Side-chain swaps in a nanobody against a DUF3303 protein

The target is a small DUF3303 domain-containing protein from Actinomycetes. The site consists mostly of loops, flanked by helix and strand residues, and offers nonpolar side chains, exposed backbone and acidic groups.

Target sequence: MPLYLSLHQAPGLSVEEIAGNAPEVAQQVHATFRQLYVNTGSGFIVSVYEADDAKALEEEFERIGFPFDSINEIDFTQNAAELAEMVRQGDHV

Starting nanobody: QVQLQESGGGLVQAGGSLRLSCAASGYTSSIRAMGWYRQAPGKEREFVAAISRLGTPTYADSVKGRFTISRDNAKNTVYLQMNSLKPEDTAVYYCAAYAVIGGKFYRYWGQGTQVTVSS

Predicted structure:
């Protein structure tokens, strides 16, 4: 299932207000929740979901009540462990 | 269910000031924060300022020290005082309201008001 990174803005809201829809998010009807990143000072929010396509993710955002500014398909990720492994393999070559 | 009406836009010379107003009506008890975004031609809409129900303001770095957001307790109205205006502040300014209704998060937009800063 494709991975999507979505941008949202909710300036002036507390963590409790932003996270208050967690029970609805946990239902995962049209998309699978992975991660939420929040800067409460600016209201900048990034969400990461898996969905069959962007339209399915839009339906999930509408269902849970989470307005978005953009939905972006992600085709490559690398975490710290994967980066470290890449460096180790390069050292042995 | 929330309606937003902006006013106060116009043409001003660089270094000048404008005050924008945004009045909310409808289901206003659900509003948690109100604020302003702007969009210049050919650019994405960007955050400018917001104020929470408790009166805590938040500003984009590009406007800090020049813009002040405030809220009228009784009128469901927010104001954006824009001082020391620059040509790069030229944009359509949109009021936004953030509400929680039935556990769901909603964002409402006004129609926008044009601000033009001439050099």
């Amino acid at each position: 299932m494709p991975l999507y990174l979505s941008l949202h803005q909710a300036p002036g809201l507390s963590v409790e207000e932003i996270a208050g829809n967690a029970p609805e998010v946990a239902q995962q009807v049209h998309a699978t929740f992975r991660q939420l990143y929040v800067n409460t000072g600016s209201g900048f929010i990034v969400s990461v979901y898996e969905a069959d396509d962007a339209k399915a993710l839009e339906e999930e955002f509408e269902r849970i009540g989470f307005p978005f500014d953009s939905i972006n398909e992600i085709d490559f990720t690398q975490n710290a462990a994967e980066l470290a492994e890449m460096v180790r393999q390069g050292d042995h070559v | 269910q929330v309606q937003l009406q902006e006013s106060g836009g116009g043409l001003v010379q660089a270094g000048g000031s404008l005050r924008l107003s945004c009045a909310a009506s409808g289901y206003t008890s659900s509003i948690r924060a109100m604020g302003w975004y702007r969009q210049a031609p050919g650019k994405e809409r960007e955050f400018v300022a917001a104020i929470s129900r408790l009166g805590t303001p938040t500003y984009a770095d590009s406007v800090k020290g020049r813009f002040t957001i405030s809220r009228d307790n009784a009128k469901n109205t927010v104001y954006l005082q824009m001082n020391s205006l620059k040509p790069e502040d030229t944009a359509v300014y949109y009021c936004a309201a953030y509400a929680v209704i039935g556990g769901k998060f909603y964002r409402y937009w006004g129609q926008g008001t044009q601000v033009t800063v001439s050099s």

All structures and binding outcomes here are computed predictions, and none comes from an experiment. Residues are numbered sequentially along each chain, not by an antibody scheme.

In the starting model, the nanobody's CDR1 meets target Gly12, Leu13 and Glu17, while CDR2 and the framework cover Gln9, Pro11, Gly41 and Ser42. CDR3 reaches both the target's Gln9 to Leu13 segment and its Arg63 to Asp69 segment. Each step is made on, and compared with, the best design so far, called the baseline.

Step 1 is L54D+F105N, and its predicted effect is positive. Binder position 54, in CDR2, has no stable contact as either leucine or aspartate. In CDR3, Asn105 gives up the ring's packing against target Leu13, Phe66 and Pro67 but keeps the main-chain hydrogen bond with Gly65, which needs no particular side chain. These contacts do not explain the gain, and neither swap can be credited alone. Both enter the baseline.

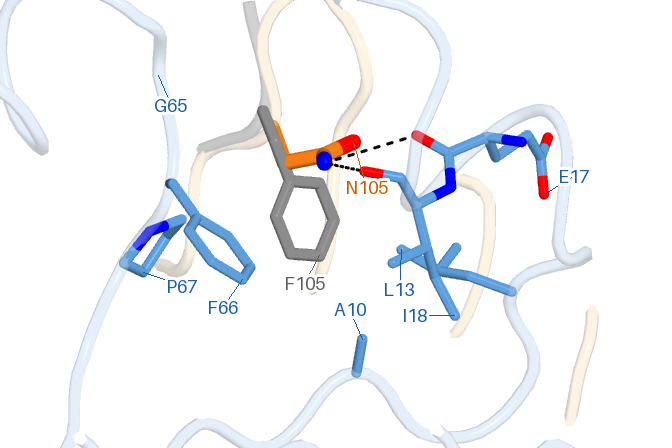
F105N beside target Leu13, Gly65, Phe66 and Pro67, with the old side chain gray, the new one orange and target residues blue. Dashes in these pictures mark polar contacts in a single prediction; some don't hold up in repeat predictions, and the text doesn't count them.

Step 2, A33F+G103H, has a roughly neutral predicted effect. In CDR1, binder Ala33 rests on target Gly12, whereas the larger Phe33 lies against Ala10 and Pro11. In CDR3, Gly103 only grazes target Gly20 and Asn21, while His103 packs against Gly20 and hydrogen-bonds to its backbone. Packing shifts elsewhere too: target Pro11, for example, gains binder Thr58 but loses Ala50 and Tyr98. Gains and losses may cancel, and the baseline stays.

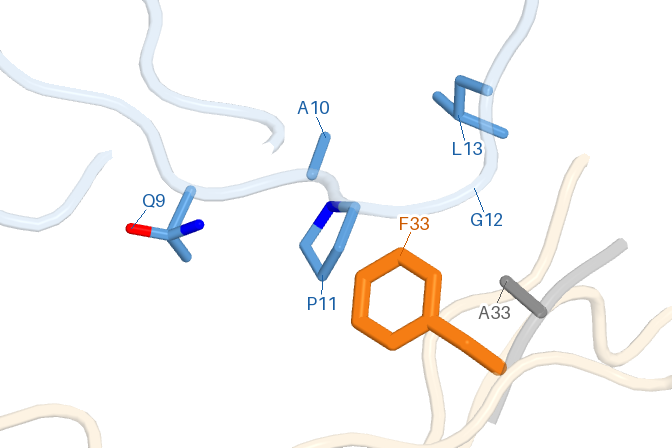
A33F next to target Ala10, Pro11 and Gly12.

For S52V+K104Q, step 3, the predicted effect is strongly negative. In the baseline, Ser52 of CDR2 sits against target Gly12, and Lys104 of CDR3 lies along target Ile64 and Gly65 while hydrogen-bonding to the Arg63 backbone. Valine adds a branch, and glutamine is shorter than lysine and uncharged. The variant cannot be placed reliably on the target, so its contacts are unknown and either swap could be responsible.

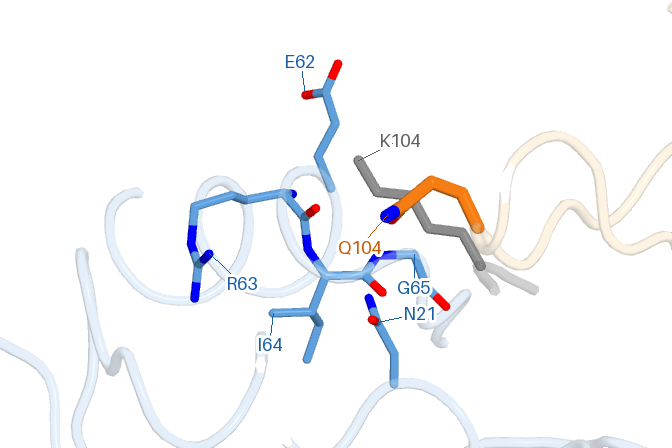
K104Q laid onto the baseline pose, near target Arg63, Ile64 and Gly65.

Step 4 makes A33M+R107F, with a large negative predicted effect. Arg107 of CDR3 forms a salt bridge with target Asp69, bonds to the Phe68 backbone and leans on Pro67. Phenylalanine offers neither the charge nor a side-chain hydrogen bond, and methionine adds bulk where binder Ala33 meets target Gly12. Both are plausible costs, though no dependable pose is available to check them.

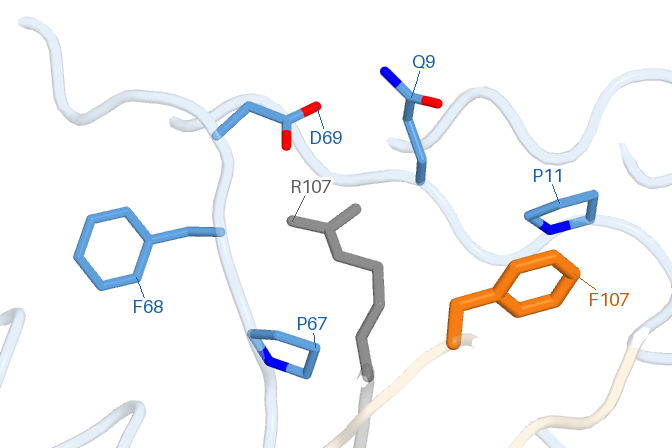
R107F with target Pro67, Phe68 and Asp69.

R32N+K104N follows in step 5, and the predicted effect is sharply negative. Arg32 of CDR1 lies across target Leu13 and Glu17 and pairs with the glutamate's charge, while binder Lys104 reaches the backbone of target Arg63. Short, neutral asparagines probably cannot span these distances, and the binding mode becomes uncertain.

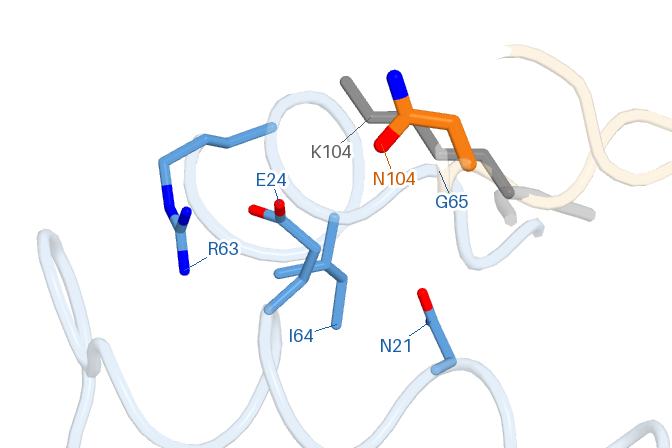
K104N near target Arg63, Ile64 and Gly65.

In step 6, G103F+K104N, the predicted effect is again strongly negative. A bulky ring replaces the binder glycine that skims target Gly20 and Asn21, possibly restricting how CDR3 bends. The lysine that bonds to target Arg63 is also gone. No clear pose emerges, and the two costs cannot be separated.

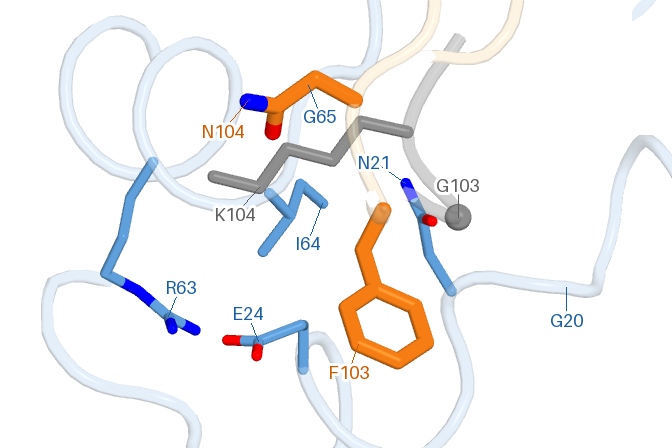
G103F+K104N among target Gly20, Asn21, Arg63 and Ile64.

Step 7 changes neighbors in CDR1 with R32F+A33E, and the predicted effect is heavily negative. Phenylalanine cannot reproduce the salt bridge from binder Arg32 to target Glu17, and glutamate puts an acid where a methyl group met target Gly12. The model leaves the complex unresolved, but making this loop more negative near an acidic target residue is a likely liability.

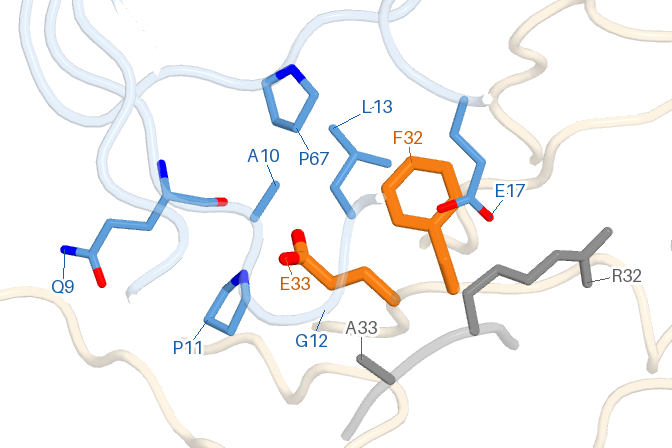
R32F+A33E facing target Pro11, Gly12, Leu13 and Glu17.

The predicted effect of step 8, Y98V+R107S, is negative by a wide margin. Tyr98 of CDR3 covers target Gln9, Ala10 and Pro11 and hydrogen-bonds to the Gln9 backbone, while binder Arg107 engages target Pro67 through Asp69. Much smaller residues presumably loosen the hold on both segments at once, and the nanobody has no convincing placement.

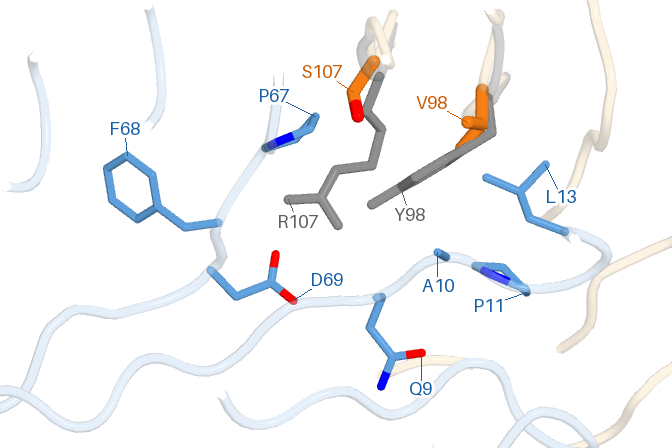
Y98V+R107S overlaid on the baseline pose, with target Gln9, Pro11, Pro67 and Asp69.

Step 9 tries G103F+R107Y and gives a strongly negative predicted effect. Tyrosine can donate a hydrogen bond, but it lacks the charge that binder Arg107 presents to target Asp69. The ring at binder position 103 might also crowd target Gly20 and Asn21. Without a trustworthy structure, both explanations remain inferences.

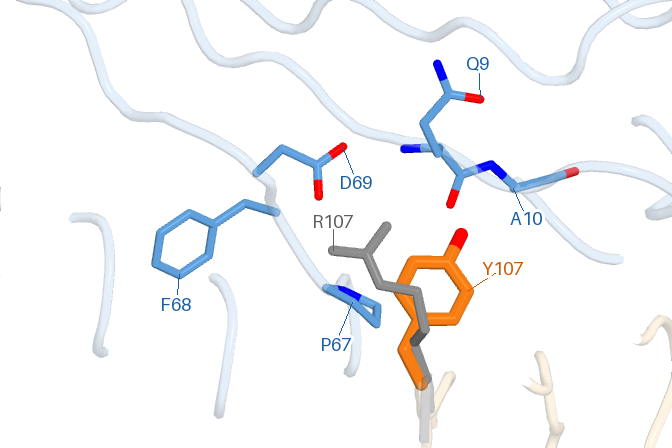
R107Y placed on the baseline pose, beside target Pro67, Phe68 and Asp69.

Step 10 is the single swap Y98G, whose predicted effect is large and negative. Glycine removes the whole side chain that lay over target Gln9, Ala10 and Pro11, and the pose becomes unreliable. This time the loss belongs to one position. An empty space in the interface, a more flexible CDR3, or both could account for it.

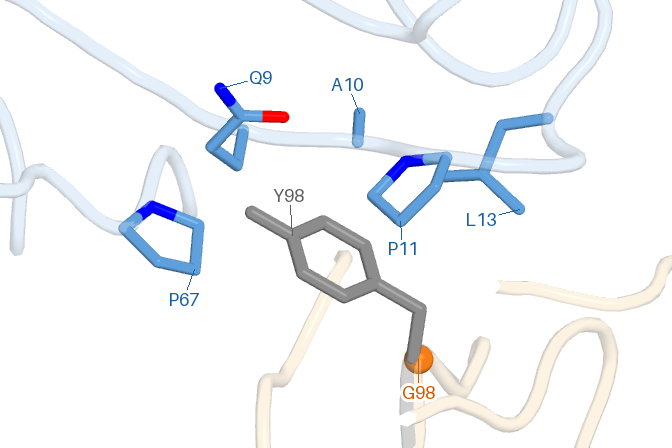
Y98G laid onto the baseline pose, near target Gln9, Ala10 and Pro11.

K104V, alone in step 11, also has a strongly negative predicted effect. Valine is short, branched and nonpolar, so its side chain cannot bond to the backbone of target Arg63, and no firm pose is found. Together with the glutamine and asparagine variants, this suggests that lysine's reach and positive tip suit the end of this target helix, where backbone carbonyls tend to be exposed.

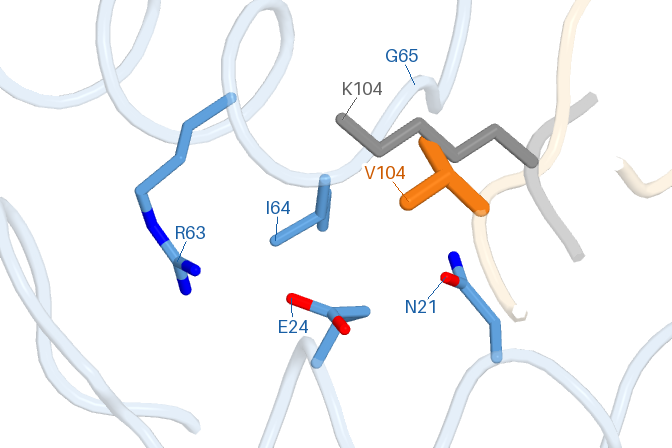
K104V alongside target Arg63, Ile64 and Gly65.

Step 12 is the single swap Y98F, and the predicted effect is strongly positive. Binder Phe98 still lies against target Gln9 and Pro11, but loses the Ala10 contact and the hydrogen bond to the Gln9 backbone. Around it, binder Arg32 gains packing with target Gly12, binder Ala33 meets target Pro11, and framework Tyr37 hydrogen-bonds to target Asp69. Binder Arg107 now bonds to the target backbone at Gln9 instead of Phe68.

Read alongside the valine and glycine variants, this suggests that the ring is the useful part, and that the hydroxyl costs more to bury than its hydrogen bond returns. Y98F joins the baseline.

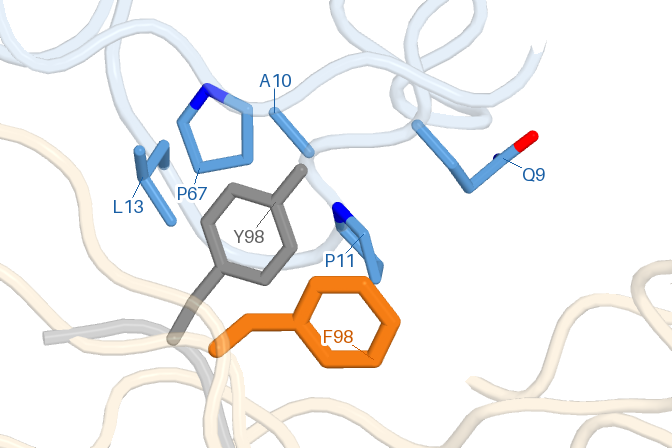
Y98F against target Gln9, Ala10 and Pro11.

With A33I+S52Y in step 13, the predicted effect is steeply negative. Binder Ala33 now sits on target Pro11, and binder Ser52 only brushes target Gly12. Both replacements are much larger and may hold the nanobody off this loop, although the modelled complex is too uncertain to show a clash.

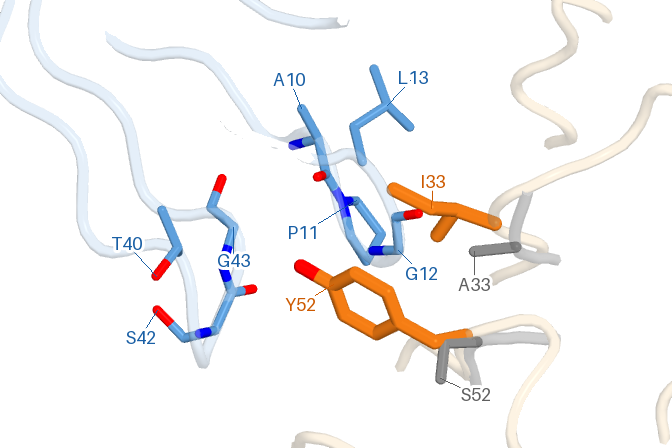
A33I+S52Y overlaid on the baseline pose, with target Pro11, Gly12 and Ser42.

Step 14, S52Y+R107L, has a large negative predicted effect. Leucine might preserve binder Arg107's packing with target Pro67, but its side chain can make neither the Asp69 salt bridge nor the bond to the Gln9 backbone. The tyrosine near target Gly12 may add crowding. No reliable pose distinguishes these possibilities.

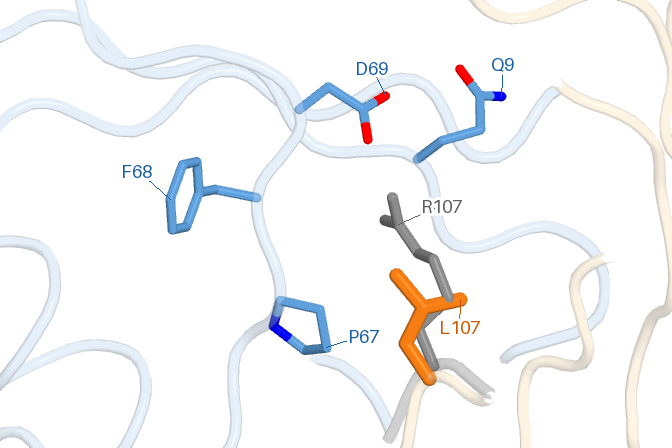
R107L placed on the baseline pose, near target Gln9, Pro67 and Asp69.

In step 15, R32K+R107Q, the predicted effect is negative. Binder Lys32 stays against target Leu13 and Glu17 but loses the Gly12 contact and, despite its charge, the salt bridge. Binder Gln107 keeps the bond to the target's Gln9 backbone and the Pro67 contact, but has no salt bridge with Asp69. Framework Tyr37 shifts from target Asp69 to Gln9, and binder Ala33 from target Pro11 to Gly12. Since much of the packing survives, the missing charge pairs are a likely cause. Both arginines stay in the baseline.

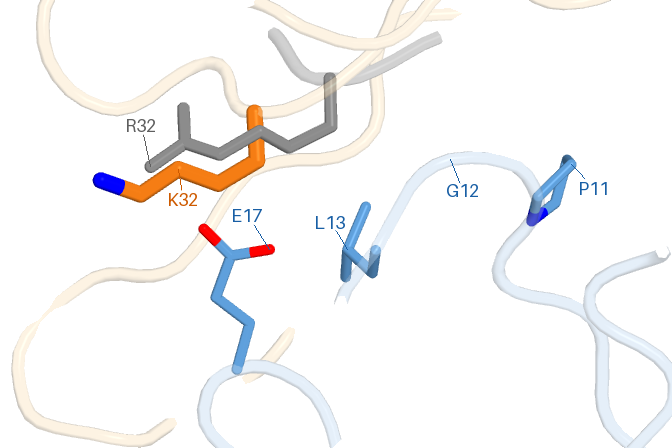
R32K beside target Gly12, Leu13 and Glu17.

S52T is step 16, and its predicted effect is about neutral. With an extra methyl group, binder Thr52 packs against target Pro11 and Gly12, where serine hardly reached Gly12. Meanwhile binder Asn105 loses a hydrogen bond that it makes to the backbone of target Glu17 in the baseline. A small increase in size seems tolerated here, but the swap is not carried forward.

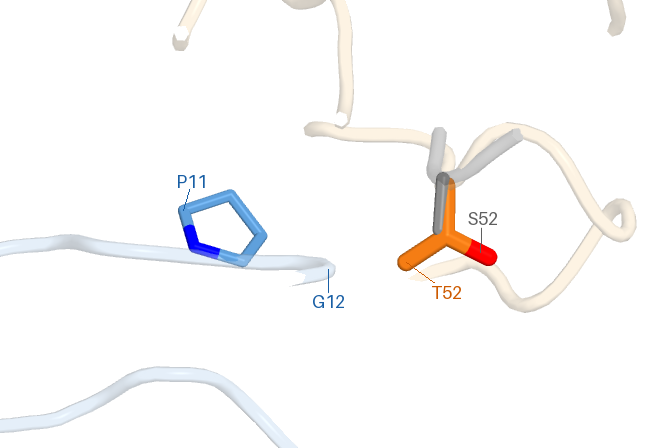
S52T next to target Pro11 and Gly12.

Step 17 combines R32K+A33W, for a strongly negative predicted effect. Lysine may again miss the salt bridge that binder Arg32 makes with target Glu17, and tryptophan is far larger than the alanine resting on target Pro11. The variant has no well-defined pose. Size alone is an incomplete explanation, since phenylalanine at binder position 33 is tolerated in step 2, on an earlier baseline.

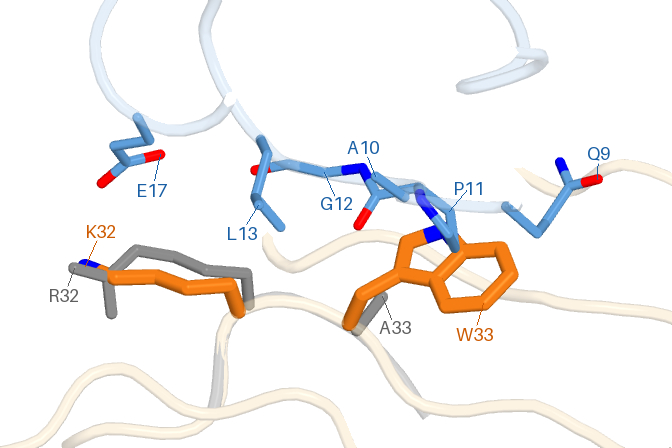
R32K+A33W laid onto the baseline pose, with target Pro11, Gly12, Leu13 and Glu17.

Step 18 combines R53N+N105F, and the predicted effect is positive. Binder position 53, in CDR2, makes no lasting contact before or after. In this baseline, binder Asn105 touches target Leu13 and Pro67 and bonds to the Glu17 backbone. Phe105 instead nestles among target Leu13, Glu17, Ile18 and Phe66, keeping the main-chain bond with Gly65, while binder Val100 loses its contacts with target Leu13 and Glu17.

A ring plausibly suits this largely nonpolar patch. However, the opposite swap is part of the gain in step 1, so the benefit may depend on the surrounding residues or come from the accompanying swaps. Both changes are kept.

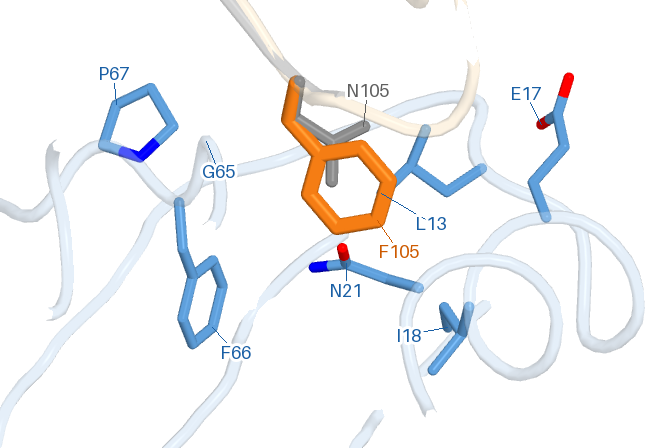
N105F among target Leu13, Glu17, Ile18 and Phe66.

The best design overall is that of step 18, which differs from the start by R53N+L54D+Y98F, with position 105 back at phenylalanine. The combined predicted effect is strongly positive, and the interface is modelled with confidence.

Final nanobody: QVQLQESGGGLVQAGGSLRLSCAASGYTSSIRAMGWYRQAPGKEREFVAAISNDGTPTYADSVKGRFTISRDNAKNTVYLQMNSLKPEDTAVYYCAAFAVIGGKFYRYWGQGTQVTVSS

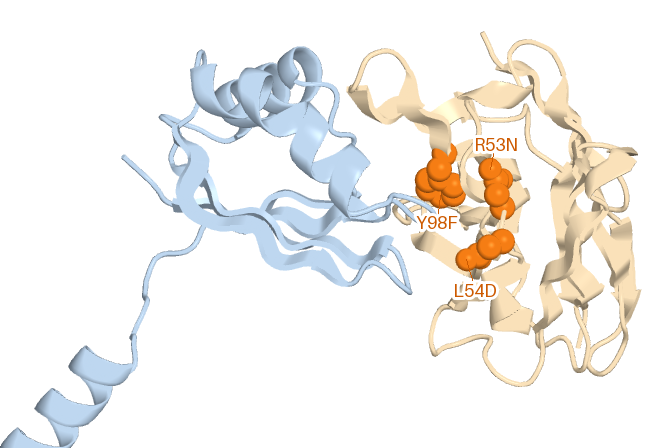
The whole final complex, with the target pale blue, the binder pale orange and the side chains that differ from the start as orange spheres.

Against this target, the predictions favor an aromatic ring without a hydroxyl at binder position 98, over target Gln9 and Pro11, and lysine at binder position 104, reaching the backbone of target Arg63. Single swaps support both preferences. They also favor arginines at binder positions 32 and 107, paired with target Glu17 and Asp69, although that evidence comes from double swaps. Binder position 105 keeps its main-chain bond to target Gly65 as either asparagine or phenylalanine, with the ring present in the best design.

Near target Pro11 and Gly12, small residues suffice: alanine at binder position 33 and serine or threonine at 52. Enlarging these, or binder Gly103, brings no predicted gain in the combinations tried, and the contributions of binder Asn53 and Asp54 remain unresolved. The changes to avoid, by these predictions, are removing the binder's ring at 98, replacing its lysine at 104 with a shorter neutral residue, and giving up its salt bridges.